How does a small protein hold on to a surface that mixes exposed backbone, greasy side chains and charges? Backbone groups need hydrogen-bond partners, nonpolar patches need cover, and charged groups give up their water reluctantly. This site on a bacterial thiol-disulfide oxidoreductase poses all of these problems together.

The target sequence: MRIGTPMPSLEGATEWLSSSAEEVLKDTEGRTVLIHFWSLSCGMCKDNLPRVAEWREKYASAGLRLIAIHMPRYPADTDVDAVREAVTLYDIRDPAAIDNEHKLRDAFQNEKGYVPAYYLFDEQHKLKSFAAGEYGTKVMEPALERLLGAPTAAQAGKNEVSTESGSDRVQSARRSGLSKL

The starting design, a 64-residue minibinder: MRRIYVFRLRYGDFEFYVIIEEDEDGNLNVPAFSYFADDDGDFDLDDFERILRRILRRIRRRRR

Modelled complex:
Amino acid sequence: MRIGTPMPSLEGATEWLSSSAEEVLKDTEGRTVLIHFWSLSCGMCKDNLPRVAEWREKYASAGLRLIAIHMPRYPADTDVDAVREAVTLYDIRDPAAIDNEHKLRDAFQNEKGYVPAYYLFDEQHKLKSFAAGEYGTKVMEPALERLLGAPTAAQAGKNEVSTESGSDRVQSARRSGLSKL
Amino acid sequence: MRRIYVFRLRYGDFEFYVIIEEDEDGNLNVPAFSYFADDDGDFDLDDFERILRRILRRIRRRRR
Repeated sequence: MRIGTPMPSLEGATEWLSSSAEEVLKDTEGRTVLIHFWSLSCGMCKDNLPRVAEWREKYASAGLRLIAIHMPRYPADTDVDAVREAVTLYDIRDPAAIDNEHKLRDAFQNEKGYVPAYYLFDEQHKLKSFAAGEYGTKVMEPALERLLGAPTAAQAGKNEVSTESGSDRVQSARRSGLSKL
Repeated sequence: MRRIYVFRLRYGDFEFYVIIEEDEDGNLNVPAFSYFADDDGDFDLDDFERILRRILRRIRRRRR
């Protein structure tokens, strides 16, 4: 999805587990929104859910609203009762949609079917960040802090970039956590 | 030897985070990535994937 893209309509959901598209639209109006895609068969998604719960609490006062979208990868993932049980088990308190037909996946332009996947929209509902993968919450967190946190000079000035001749728009950065590079 | 690479890149208003894992056989995996911008821009997932391929090619050249 292109940065600055308006948040897609949520009307394509197969069903909502505890809310409606209309209620969610009303509750998110003028608010920063985090959309997170997960799948019942996705262990990595489940491993990230505690961090998503921390964000819900940490940024609630800043106006963050979260929406969970369950996207099946396999036929067994289309079992709505199993998804409902997992929502309870993993304490997903966000409004939760079922995307068994992949209409929301397609609306969010998740063509590769990334799970977990995270879409951060600003208060005008324009895309500010996308993250995906096993450590998707780790690489999404800096964007949340910048958009919703108290501004800090640390985020603006802590990056190092490896020197490269003939550089383009994106440069290699100094590797952290490794002793030799 | 298994290696982990963390790239934190800035280019104008765009930020990119990429975690790359190299297994003992030299295979590269991308367990996480993100992109972010302060302003609207002409940048999407296809642009990011093009950049990622460049990063992966550089790592492969050093580890043949």

No experiment stands behind the structures or binding outcomes here; all are computed predictions.

In the starting model, the binder's third strand pairs with the target strand running from K128 to A132. Its second strand faces the target helix bearing V139, P142 and R146, and the loop leading into the binder's own helix passes target R2 and I3. Each mutant is made from, and compared with, the best design so far, called the template. Mutations are always in the binder.

## Mutant 1

Q: Is L9->F/F43->W better, worse or the same as the template for binding the target?

A: The same, by prediction. Position 9, in the first strand, has no steady contact as leucine or phenylalanine. In the loop, F43 makes a backbone hydrogen bond with target I3, whereas W43 only grazes target R2. The pose shifts, and binder D42 loses its salt bridge to target R2 while binder R58 finds target L181. The contacts do not explain why the losses cost so little.

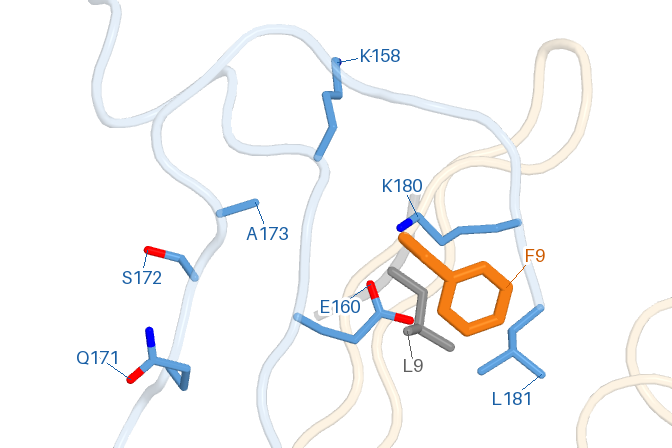
L9->F, with the old side chain gray, the new one orange, and target residues including E160, S172 and L181 blue. In every panel, a dashed line is a polar contact in that particular model; only those that persist from model to model count as bonds in the text.

## Mutant 2

Q: Does F36->K improve recognition of the target?

A: No, predicted recognition worsens greatly. F36, in the third strand, lies against target K128, S129, A143 and R146; with lysine there, the binder cannot be placed reliably. A likely reason is that a broad nonpolar ring gives way to a positive charge between positively charged target residues.

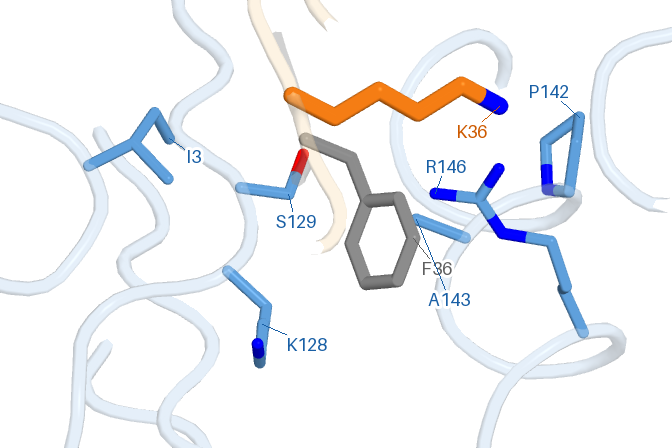
F36->K, with target K128, S129, A143 and R146.

## Mutant 3

Q: Is the interaction likely to be reinforced by R10->L/F36->Y?

A: No, it is predicted to stay much as it is. Despite a shift in pose, Y36 keeps the same target neighbors as F36, suggesting that either aromatic ring serves. In the first strand, L10 removes a like charge near target R146 and only brushes target R175, without evident benefit.

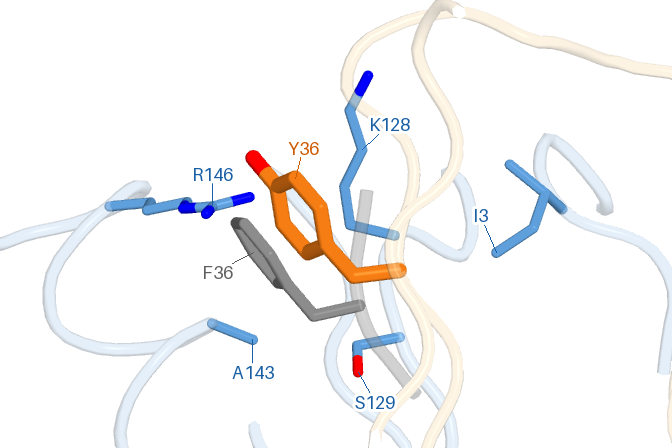
F36->Y, with target K128, S129, A143 and R146.

## Mutant 4

Q: Is G41->I worth synthesizing if the goal is tighter binding?

A: Yes, probably: predicted binding improves, and this mutant becomes the template. The loop glycine scarcely reaches target R2 and I3, whereas isoleucine rests against I3. Added nonpolar contact is a plausible cause, as is a less flexible loop. The binder also moves, and its D40 leaves target G4.

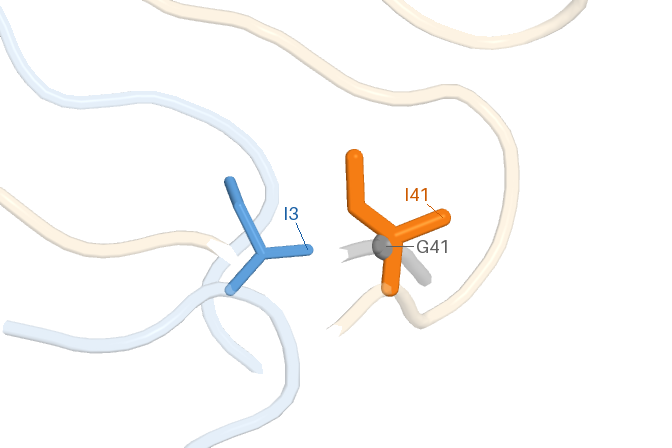
G41->I, with target I3.

## Mutant 5

Q: A colleague thinks Y11->E/R54->S binds more poorly than the template. Is that so?

A: No, computed binding is comparable. First-strand Y11 leans on target S176, while E11 only skims target R174 in a shifted pose. Helix residue R54 touches target L181 and hydrogen-bonds to its backbone, while S54 has no lasting partner. These contacts with the target's tail appear dispensable.

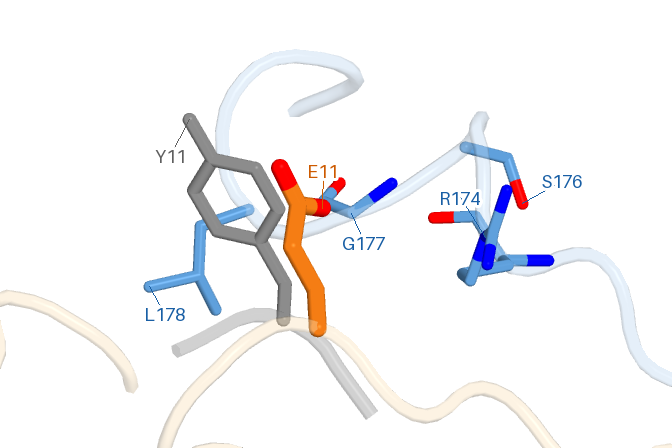
Y11->E, with target R174, S176, G177 and L178.

## Mutant 6

Q: A quick check on F14->L/P31->L: gain, loss or wash?

A: A predicted gain, and both mutations enter the template. Second-strand F14 touches target L178, a contact that L14 gives up. In the third strand, L31 behaves like P31, lying against target Y135 and making backbone hydrogen bonds with target E134 and Y135. Binder R10 also no longer sits near target R146. Less repulsion might help, and leucine generally suits a strand better than proline, but neither mutation can be credited alone.

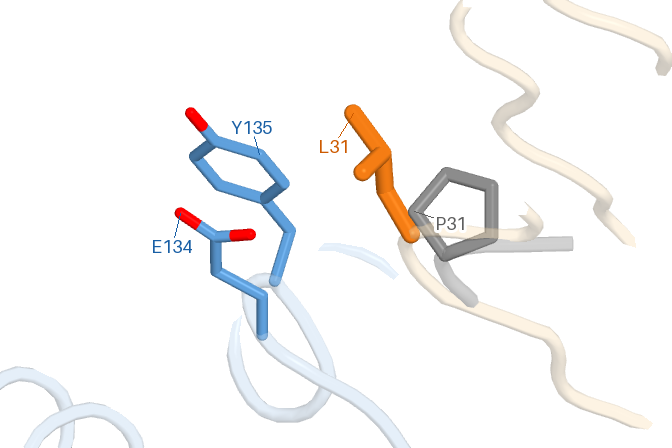
P31->L, with target E134 and Y135.

## Mutant 7

Q: Is Y17->S better, worse or the same as the template?

A: About the same in the prediction. Y17, in the second strand, covers target V139 and P142, while the short serine reaches only V139. This template apparently manages without the ring's extra reach.

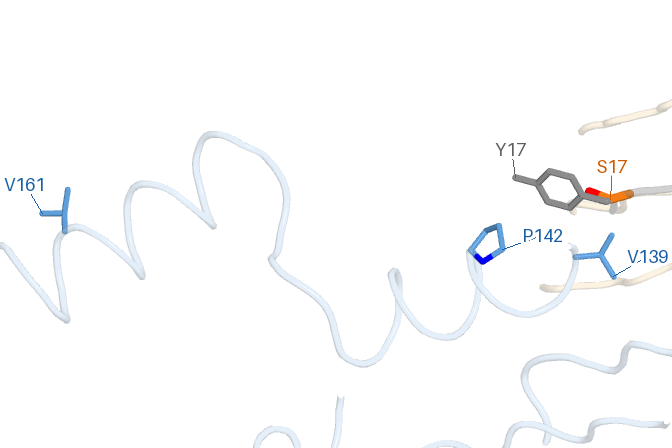
Y17->S, with target V139, P142 and V161.

## Mutant 8

Q: Does R50->M/R62->Y confer improved recognition?

A: No, modelled recognition is essentially unaffected. Both positions lie in the binder's helix, and neither holds a steady target contact before or after. The pose shifts, but the more hydrophobic side chains seem to find nothing on the target to cover.

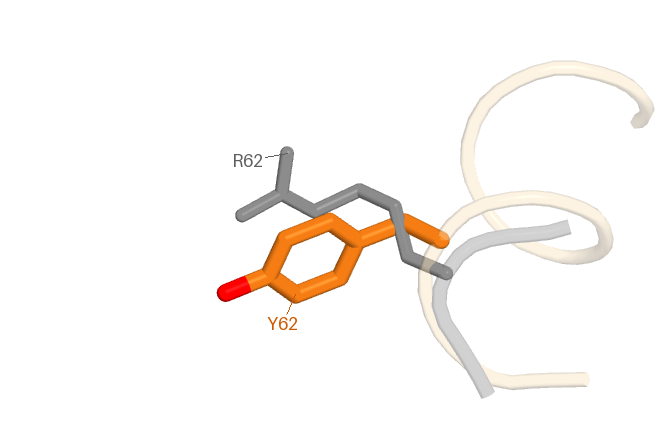
R62->Y, with the old binder laid onto the new pose and no target residue close enough to draw.

## Mutant 9

Q: Is Y5->Q/D44->L likely to reinforce the interaction?

A: No, it is predicted to undermine it severely. First-strand position 5 has no stable target contact either way. Loop residue D44 lies along target R2 and forms a salt bridge with it, whereas leucine hardly meets it. As the binder shifts, its F43 loses the backbone bond to target I3 and its L45 leaves target F130, though contacts appear with target G133 and K138. Losing the salt bridge may loosen the loop, but Y5->Q could also disturb the binder's fold.

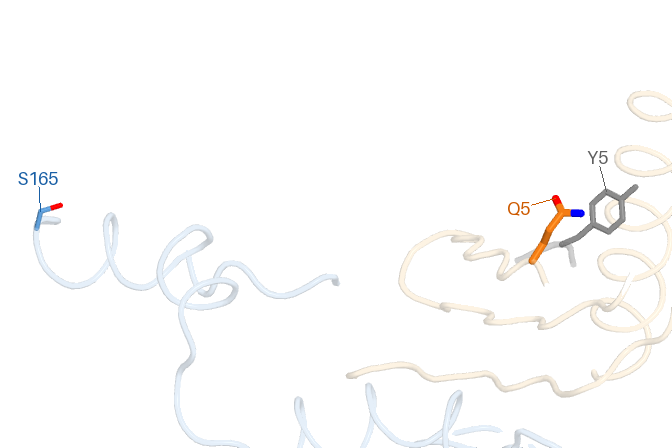
Y5->Q, with target S165.

## Mutant 10

Q: For tighter binding, is Y17->T/R62->A worth making?

A: Probably not; predicted binding looks unchanged. Like serine, threonine at 17 keeps target V139 and lets go of P142, here with a shift in pose. Helix position 62 stays clear of the target with either side chain.

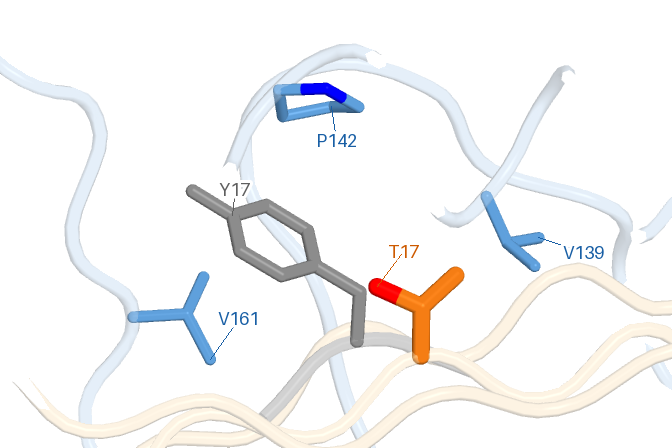
Y17->T, with target V139, P142 and V161.

## Mutant 11

Q: Is it true, as a colleague suspects, that D47->M/R54->Q weakens binding?

A: No, binding is expected to be comparable. Both sit in the binder's helix: position 47 has no regular target partner before or after, and Q54 drops only the glancing contact of R54 with target L178. The pose moves, but there seems little to lose here.

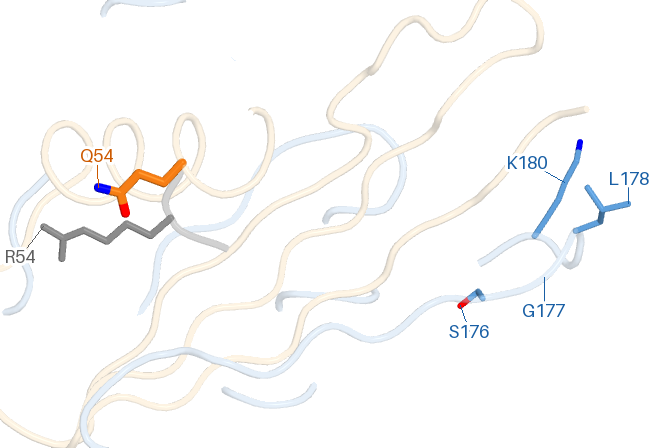
R54->Q, with target S176, G177, L178 and K180.

## Mutant 12

Q: L9->A/I41->V: gain, loss or wash?

A: A computed wash. Position 9 still makes no steady target contact, and V41 meets target I3 as I41 does, despite a change in pose. A smaller branched side chain appears sufficient in this loop.

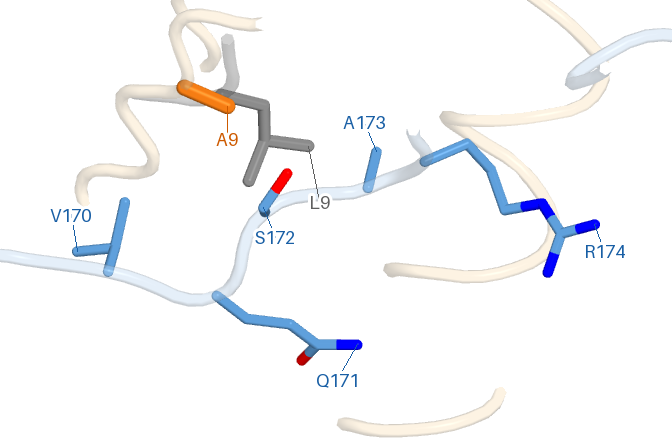
L9->A, with target V170 through R174.

## Mutant 13

Q: Does L9->Y/F33->V bind better than the template, worse or the same?

A: Far worse, by prediction. Third-strand F33 spans target Y114, F130 and A132. In the shifted pose, valine keeps the backbone bond and contact with A132 but reaches neither aromatic residue. Y9, like L9, has no consistent target partner. Since earlier mutants tolerate phenylalanine and alanine at 9, the missing ring at 33 is the likelier cause, although it is not tested alone.

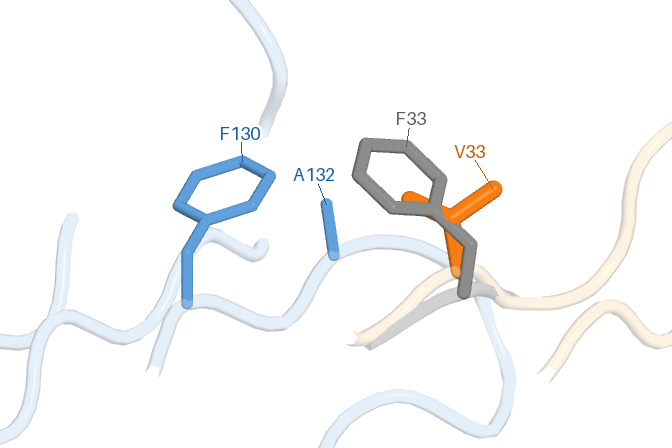
F33->V, with target F130 and A132 and the old binder laid onto the new pose.

## Mutant 14

Q: Does A32->M/D44->L improve recognition of the target?

A: No, predicted recognition falls sharply. In the template, third-strand A32 tucks against target Y135 and V139, and D44 pairs with target R2. The mutant yields no trustworthy pose, so its contacts cannot be read. Methionine may crowd a tight space, and D44->L has now appeared in two large losses, but the effects cannot be separated.

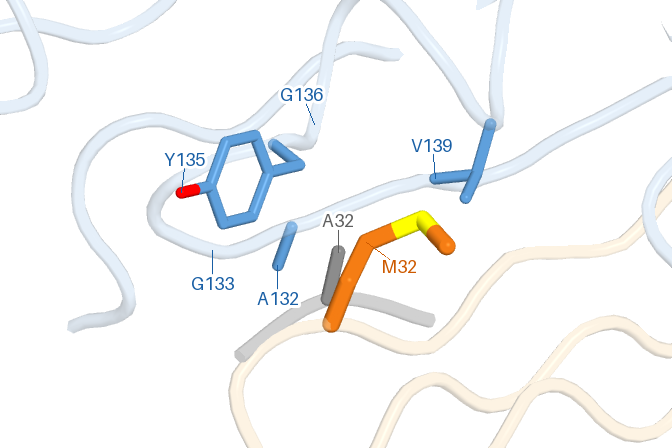
A32->M laid onto the earlier design's pose, with target A132, G133, Y135, G136 and V139.

## Mutant 15

Q: Is the interaction likely to be reinforced by F7->V/D39->E?

A: Yes, it is predicted to be reinforced, and both mutations join the template. First-strand F7 contacts target V170, whereas V7 meets target V161. The pose shifts, and binder I4, V6 and R8 gain backbone hydrogen bonds with target E164, S162 and E160, respectively. Meanwhile, binder L31 loses its backbone bond to target Y135, and binder I41 slips off target I3.

Valine favors strand geometry and may allow this new pairing. Loop position 39 only grazes target I3 and K128 with either acid, which makes V7 the more plausible contributor without proving it.

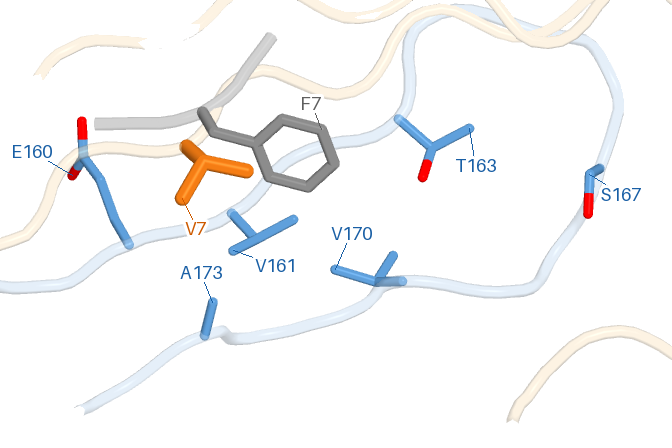
F7->V, with target E160, V161, T163 and V170.

## Mutant 16

Q: Is R54->E/R58->E worth synthesizing for tighter binding?

A: Probably not, as computed binding is about level. In the helix, R54 just brushes target S179 and R58 has no steady partner; both glutamates only skim target L178. Binder D40 loses a salt bridge with target K128 at no clear cost. These helix positions seem too peripheral for charge reversal to matter.

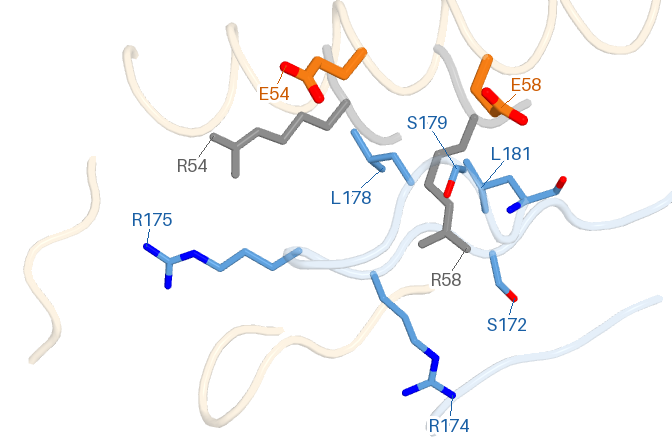
R54->E/R58->E, with target R174, R175, L178 and S179.

## Mutant 17

Q: A colleague thinks Y17->T binds more poorly than the template. Do you agree?

A: Yes, predicted binding is worse. Y17 now covers target K138, V139 and P142, and threonine retains only V139. The binder shifts: its I4 and V6 lose their backbone bonds to target E164 and S162, and its V7 leaves target V161. Binder D40 and I41 regain target G4 and I3, evidently without making up the difference. Since mutants 7 and 10 tolerate small residues at 17, the ring may matter specifically for supporting the newer strand pairing.

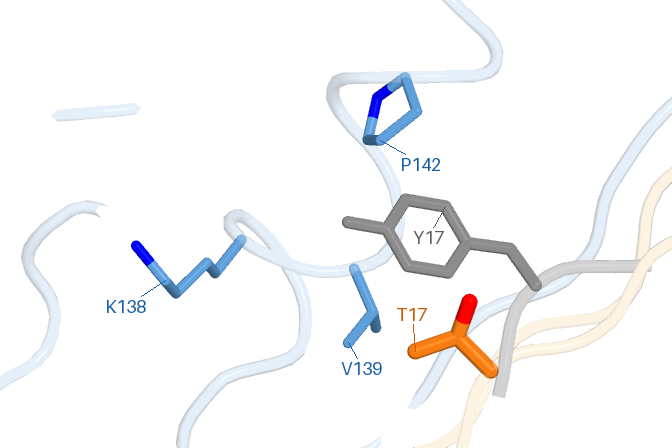
Y17->T, with target K138, V139 and P142.

## What the target asks of a binder

The best design overall is mutant 15, which carries F7->V/F14->L/P31->L/D39->E/G41->I relative to the start. It is predicted to bind far better than the starting design, with a confidently modelled interface.

Its sequence: MRRIYVVRLRYGDLEFYVIIEEDEDGNLNVLAFSYFADEDIDFDLDDFERILRRILRRIRRRRR

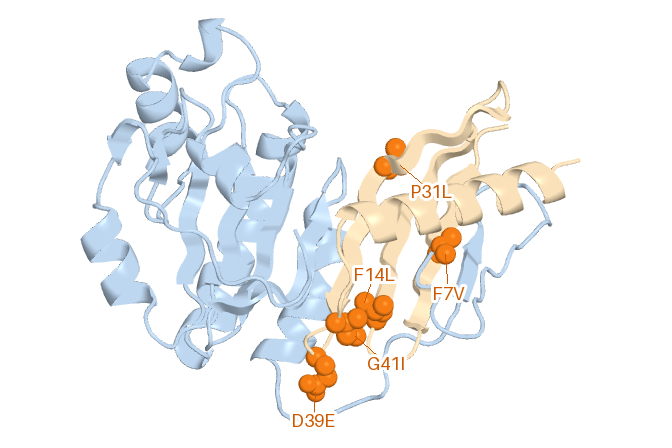
The final complex, with the target pale blue, the binder pale orange, and side chains that differ from the start as orange spheres.

The predictions favor a binder that pairs its third strand with target K128 to E134 and its first strand with target E160 to E164. A compact valine at binder position 7 accompanies the latter pairing. Leucines at 14 and 31 are favored as a pair, and the separate value of E39 is unknown.

Aromatic side chains appear to carry much of the packing. The models favor binder F33 against target Y114 and F130, and phenylalanine or tyrosine at 36 between target K128 and R146. Once the first strand is paired, they also favor binder Y17 over target K138, V139 and P142. Isoleucine at binder position 41 helps in an earlier pose, where valine seems to serve equally, though its contact with target I3 does not persist.

Around this core, binder acids meet target bases: E15 and D38 with R146, D40 with K128, D42 and D44 with R2, and E49 with K112. The predictions argue against lysine at binder position 36 and, less certainly because the mutations come in pairs, against shrinking F33, enlarging A32 or removing the charge of D44. They offer little reason to change binder helix positions 47, 50, 54, 58 and 62.